The target was a LuxR-like autoinducer-binding domain protein from Rhodobacterales. Its binding site combined a largely hydrophobic patch, assembled from strands, loops and helices, with a polar border and a stretch near the C terminus.

Target sequence: MPELSKIKSHLETMEAMSPSGFAIAFHIRLTSPDFLFQTYPKAWTDTYSEKGYVMVDPIVRWGLSETGSKRWSSLKHLDDHDIFAQSQEHEMGFGVAISTETDGSRSVAGFARNDREFTDEEIEELSRCVKHLHDLTASKTGMSDDLRARLHDLSVKMTHQ

Starting minibinder, 63 residues: MYSEEELRELRIRLYRLKLLWAAVMLDFYERNSPDPEAVERIKRAIRQKVEEYREKIRAIREQ

Computed backbone of the complex, before any changes:
């Protein structure tokens, strides 16, 4: 499974670059993302899910409308429910949002750390990883049912690692 | 290593997150689409996915 191995490699790179974890919603089309990966602290993901914070998350609101990258500090004006202040209490004091789009299919990601802002070079590297993963997971007619099932299983297993 | 029961719970949580995303997308298209007929087709597609995800959760719970 060379495709799965490449996907795992990029996910491992992103995890190493994001000390407080990350979350990616891949291929948000008409209804929901095809794949969801998240490695944020469990207490935060539990709260986020329980309170339905995806409905009010500034990263999601920005990422559905724009592409590129934004540090979380530049998205505070969209944060009506203090999502960033709450995540800061879970050692997620700084972050970057990344959104990419190809052929009407959009992927949105957030990356977190607690010690400092991400540098421009780090954001460029994370953006390349997001783009590569977006492309590797976009093979709708060429993606085997087996690979699709394994990606879904991987997204489940990576949650709360 | 996850037990069988732990894996079932994680899968249920993942489908619940997809249900929340479906609600996000419904709200997004209601606010941002210019064509009422296109909006209705999109809403139908979203509602169909919601039922699919609910059905998958029920199936996992009955295992």

The binder's first helix made most of the contacts, setting Trp21 against target Ala25, Ile28, Ser32, Pro33, Leu36, Val54 and Val60. Its second helix lay along the target loop from Leu30 to Ser32. All structures and binding outcomes described here were computed, and none was measured. Each mutant was made from, and compared with, the best design so far, called the working design.

## Arg11 to Glu

Changing binder Arg11 to Glu was predicted to improve binding. The arginine had formed a salt bridge with target Asp153 and rested against Val156. Glutamate kept the Val156 contact and lay against target His152, forming a hydrogen bond with it. This pairing may have outweighed the lost bridge, although other contacts shifted too. The substitution was kept.

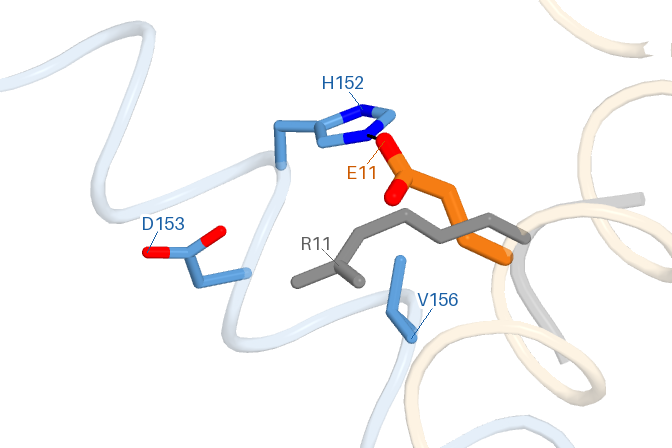
Arg11 to Glu beside target His152, Asp153 and Val156, with the old side chain gray, the new one orange and target residues blue. Here and below, any dashes link polar atoms that lie close in one sampled model; the text follows the consensus of the predictions, so the two can differ.

## Lys18 to His and Met25 to Asp

With binder Lys18 changed to His and Met25 to Asp, predicted binding was greatly reduced. Position 18 exchanged a hydrogen bond to the backbone of target Asp34 for bonds to Ser32 and Pro33. Asp25 bonded to the target Ser32 backbone but lost methionine's packing against Ile28, Leu30 and Leu64. A charge in such hydrophobic surroundings was plausibly costly, though the histidine may have contributed. Neither was kept.

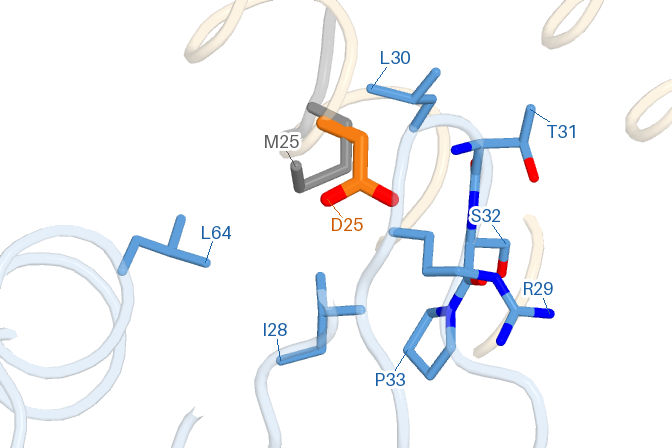
Met25 to Asp, with target Ile28 through Pro33 and Leu64.

## Gln48 to Glu

The substitution of binder Gln48 to Glu left predicted binding essentially unchanged. Neither side chain, on the second helix, made lasting contact with the target, and the working design retained glutamine.

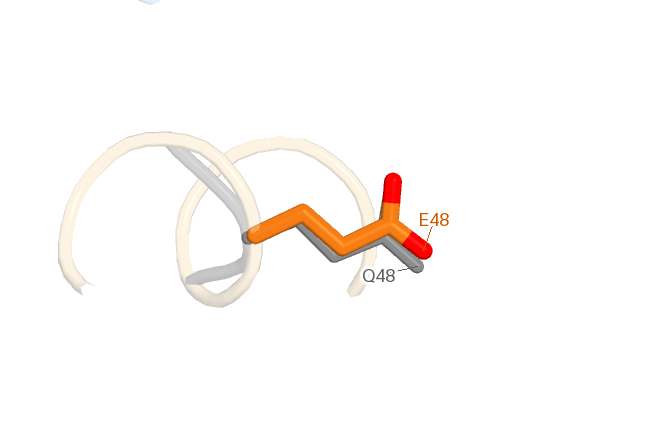
Gln48 to Glu, with no target residue near enough to draw.

## Tyr2 to Leu and Ala45 to Ser

The predicted effect of changing binder Tyr2 to Leu and Ala45 to Ser was negative. Tyrosine, in the N-terminal loop, had leaned on target Lys157, whereas leucine found no stable partner. Position 45 only grazed target Thr31 in either form. Lost aromatic packing seemed the likelier cause, but neither substitution was tested alone. Both were dropped.

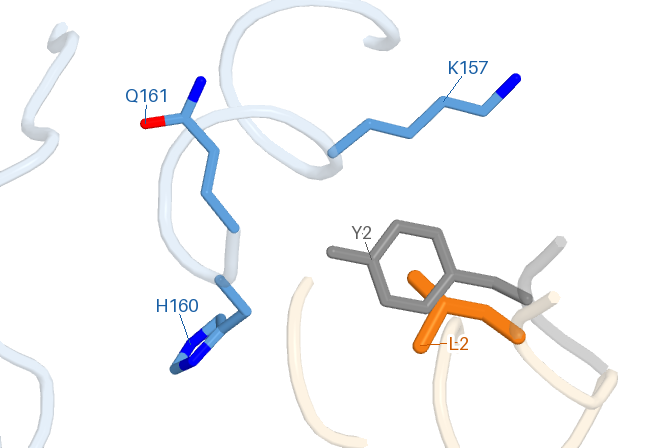
Tyr2 to Leu, with target Lys157, His160 and Gln161.

## Arg13 to Lys and Val24 to Ala

The modelled interface improved when binder Arg13 was changed to Lys and Val24 to Ala. Lysine preserved the salt bridge to target Asp46 and remained near the like charge of Lys42, but hydrogen bonding and packing moved from His160 to Thr45. Alanine, although smaller than valine, still met target Val54 and Met55. Their contributions could not be separated, and both entered the working design.

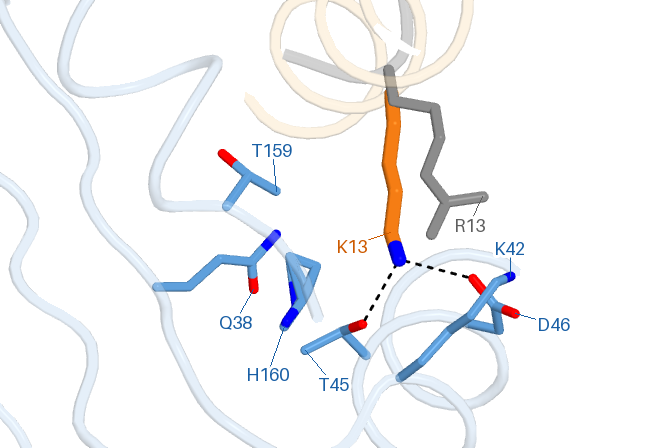
Arg13 to Lys, with target residues including Lys42, Thr45, Asp46 and His160.

## Arg41 to Glu

Changing binder Arg41 to Glu had no appreciable predicted effect. This second-helix position held no persistent target contact with either charge, and arginine stayed.

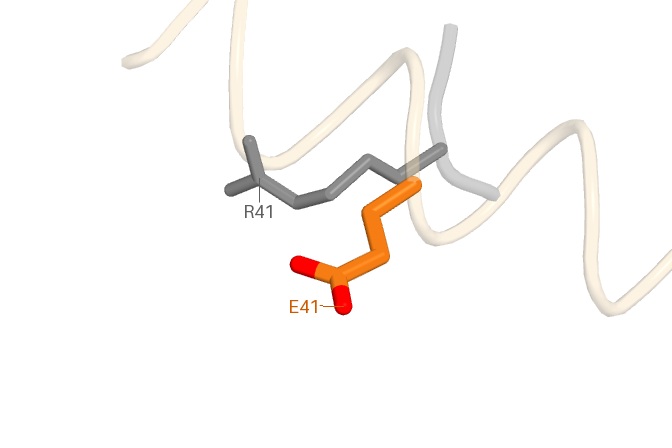
Arg41 to Glu, with no target residue within drawing range.

## Met25 to Phe

The substitution of binder Met25 to Phe was predicted to impair binding severely. The ring kept contact with target Ile28 and Leu64 but met Arg29 and Leu30 in place of Thr31. Binder Lys18 and Trp21 also lost their packing against target Leu36. Hydrophobicity alone was apparently insufficient: a rigid ring may have disturbed a fit that flexible methionine allowed. Methionine was retained.

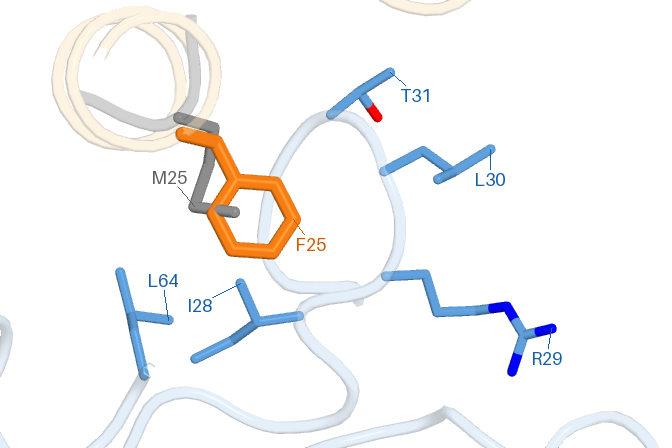
Met25 to Phe, with target Ile28 through Thr31 and Leu64.

## Leu20 to Thr and Lys49 to Gln

Predicted binding was reduced by changing binder Leu20 to Thr and Lys49 to Gln. The shorter threonine still touched target Gly52 but no longer reached Ser49. Glutamine kept lysine's packing against target Thr31 and added hydrogen bonds to Thr31 and Ser32. Those bonds may not have repaid the lost leucine contact, or glutamine may itself have been unfavorable. The pair was set aside.

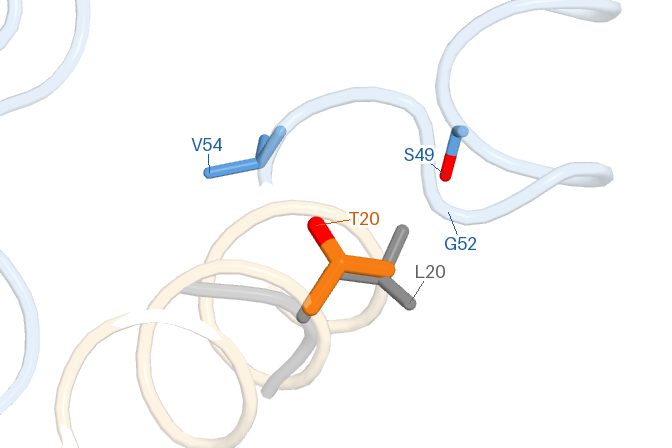
Leu20 to Thr, with target Ser49, Gly52 and Val54.

## Ala24 to Gln

The modelled interface deteriorated on changing binder Ala24 to Gln. Alanine had sat against target Val54 and Met55; glutamine gave up Val54 and extended to Val60 and Leu64. These nonpolar neighbours probably offered its amide little compensation for leaving water. Alanine remained.

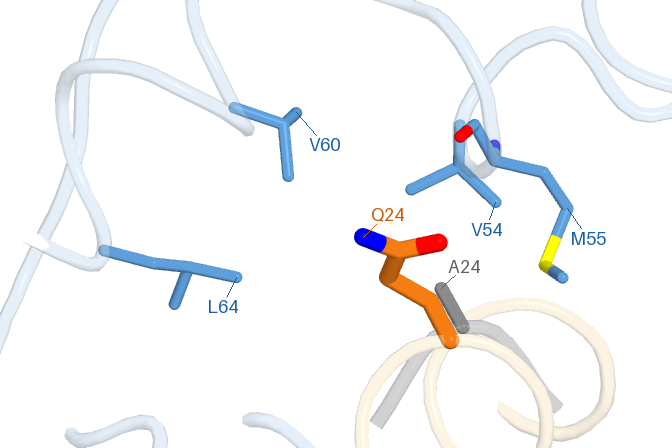
Ala24 to Gln, with target Val54, Met55, Val60 and Leu64.

## Leu14 to Ser

Changing binder Leu14 to Ser had a negative predicted effect. Leucine had packed against Leu36 on a target strand, while serine merely brushed target Val156. Binder Lys18 also lost contact with Leu36, suggesting that a small polar residue left this hydrophobic spot poorly covered. The mutant was discarded.

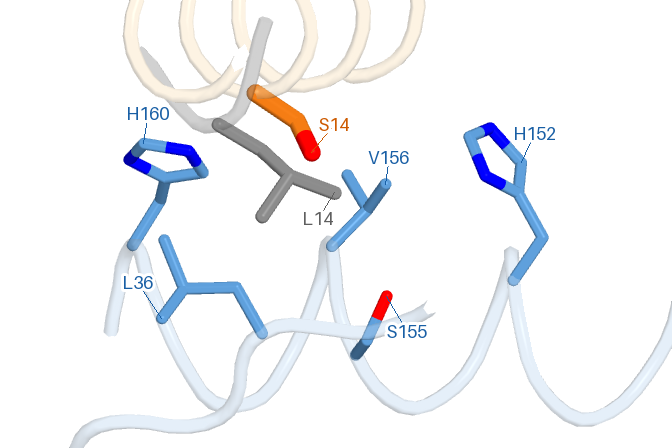
Leu14 to Ser, with target residues including Leu36 and Val156.

## Tyr29 to Ser

Predicted binding was improved by the substitution of binder Tyr29 to Ser. Tyrosine had bonded to the backbone of target Arg29 and packed against Leu30, which serine scarcely reached. Binder Met25 gained contact with Leu30, while binder Lys13 was no longer close to the like charge of target Lys42. These shifts may have helped, but the direct contacts did not explain the gain. Serine was carried forward.

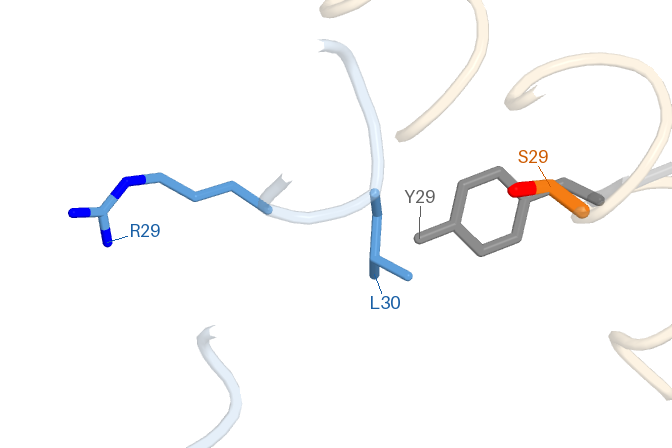
Tyr29 to Ser, with target Arg29 and Leu30.

## Asp27 to Arg

With binder Asp27 changed to Arg, predicted binding stayed about the same. Both residues rested against target Met55, an uncharged partner seemingly indifferent to the charge reversal. The working design kept aspartate.

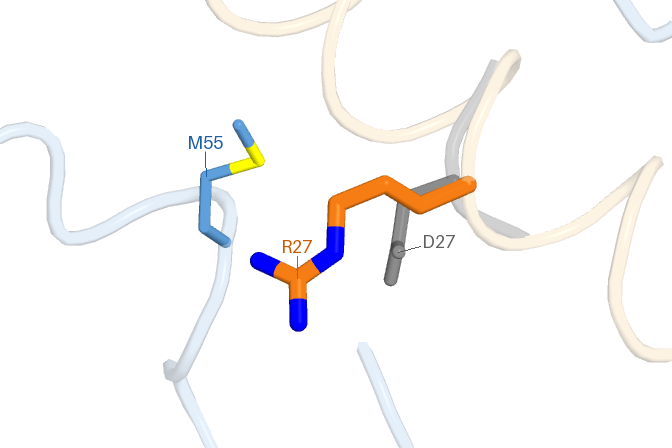
Asp27 to Arg, with target Met55.

## Lys13 to His

The predicted effect of changing binder Lys13 to His was roughly neutral. Histidine maintained packing against target Thr45 but lost the hydrogen bond to it and the salt bridge to Asp46. Those polar links were perhaps worth little, or were offset by shifts elsewhere. Lysine was retained.

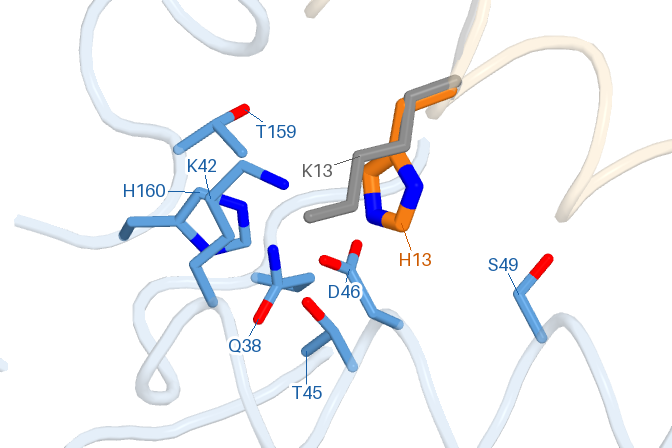
Lys13 to His, with target residues including Thr45, Asp46 and Ser49.

## Leu17 to Asp and Phe28 to Tyr

Together, binder Leu17 to Asp and Phe28 to Tyr were predicted to improve binding. Aspartate replaced leucine's packing against target Leu36 and Tyr48 with hydrogen bonds to Gln38 and Ser49, both suitable donors for a carboxylate. Tyrosine preserved the ring contact with target Leu64 and added a bond to its backbone. Binder Lys13 and Tyr15 gained bonds to target Ser49 and His152, respectively. Either substitution could have supplied the benefit, and both were adopted.

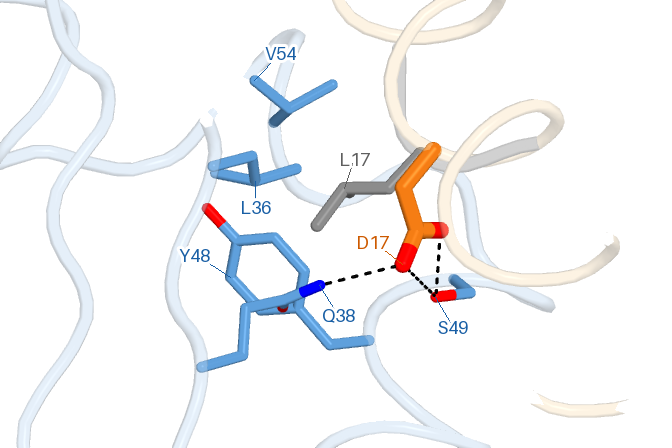
Leu17 to Asp, with target Leu36, Gln38, Tyr48, Ser49 and Val54.

## Lys49 to Trp

Changing binder Lys49 to Trp was predicted to impair binding. Lysine by then only skimmed target Thr31 and Ser32. Tryptophan packed against Thr31 and hydrogen bonded to it, but binder Tyr53 lost its packing with Ser32. The bulky ring may have made its contacts at a neighbour's expense, and it was not kept.

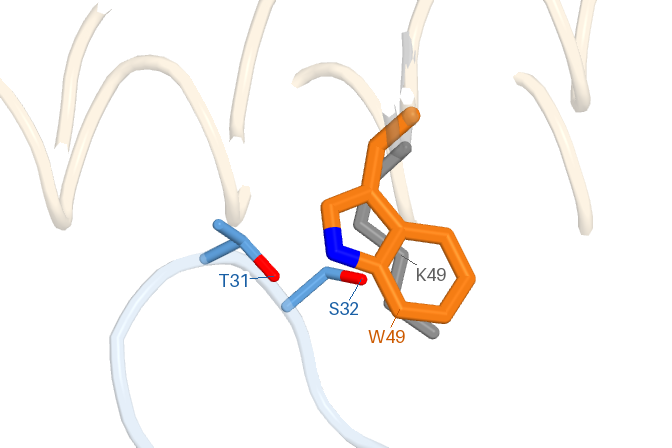
Lys49 to Trp, with target Thr31 and Ser32.

## Arg41 to Glu in a new background

Repeated in the updated working design, binder Arg41 to Glu again left predicted binding about unchanged. Neither residue engaged the target steadily, and a regained contact between binder Lys18 and target Leu36 brought no evident benefit. Arginine remained.

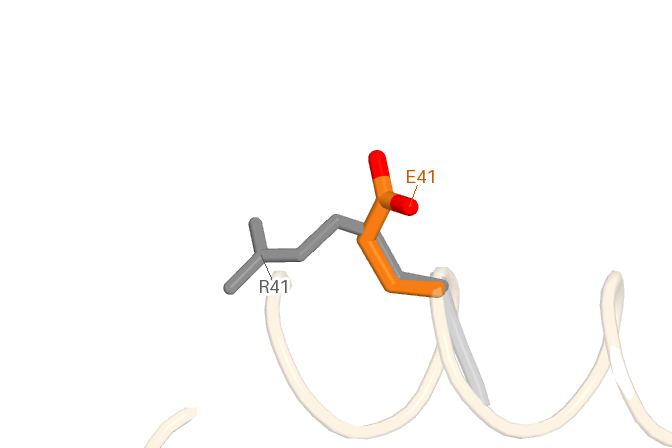
Arg41 to Glu, with no target residue close enough to show.

## The resulting design

The best design overall carried Arg11 to Glu, Arg13 to Lys, Leu17 to Asp, Val24 to Ala, Phe28 to Tyr and Tyr29 to Ser. Its predicted binding was greatly improved over the start, and its interface was modelled with confidence.

Final sequence: MYSEEELRELEIKLYRDKLLWAAAMLDYSERNSPDPEAVERIKRAIRQKVEEYREKIRAIREQ

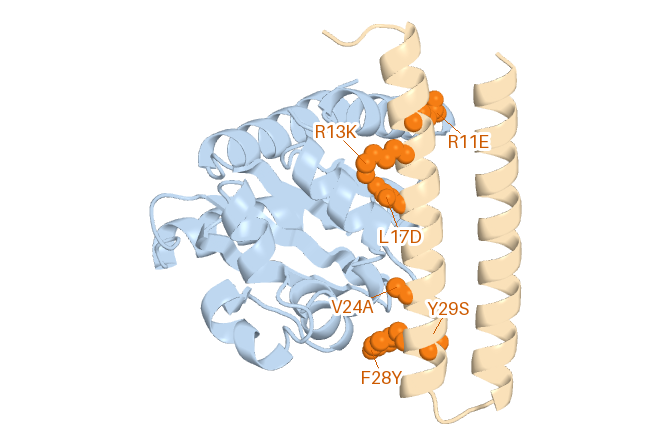
The final complex, with the target pale blue, the binder pale orange and side chains differing from the start as orange spheres.

## What the predictions favored

The predictions favored a helix with a hydrophobic centre and well-matched polar residues around it. Binder Trp21, never varied, occupied the central patch. Beside it, flexible Met25 was strongly preferred to phenylalanine, small Ala24 to glutamine, and hydrophobic Leu14 to serine. Among polar binder residues, the models favored Glu11 facing target His152, serine over tyrosine at position 29, and, as a pair, Asp17 facing target Gln38 and Ser49 with Tyr28 against target Leu64.

Binder positions 27, 41 and 48 tolerated changes of charge, and position 13 did not appear to need a salt bridge. The predictions argued against tryptophan at binder position 49 and, less certainly because the substitutions came in pairs, against a charge at position 25 or the loss of Tyr2 or Leu20. Added hydrogen bonds were no guarantee of better predicted binding, particularly where existing packing was lost.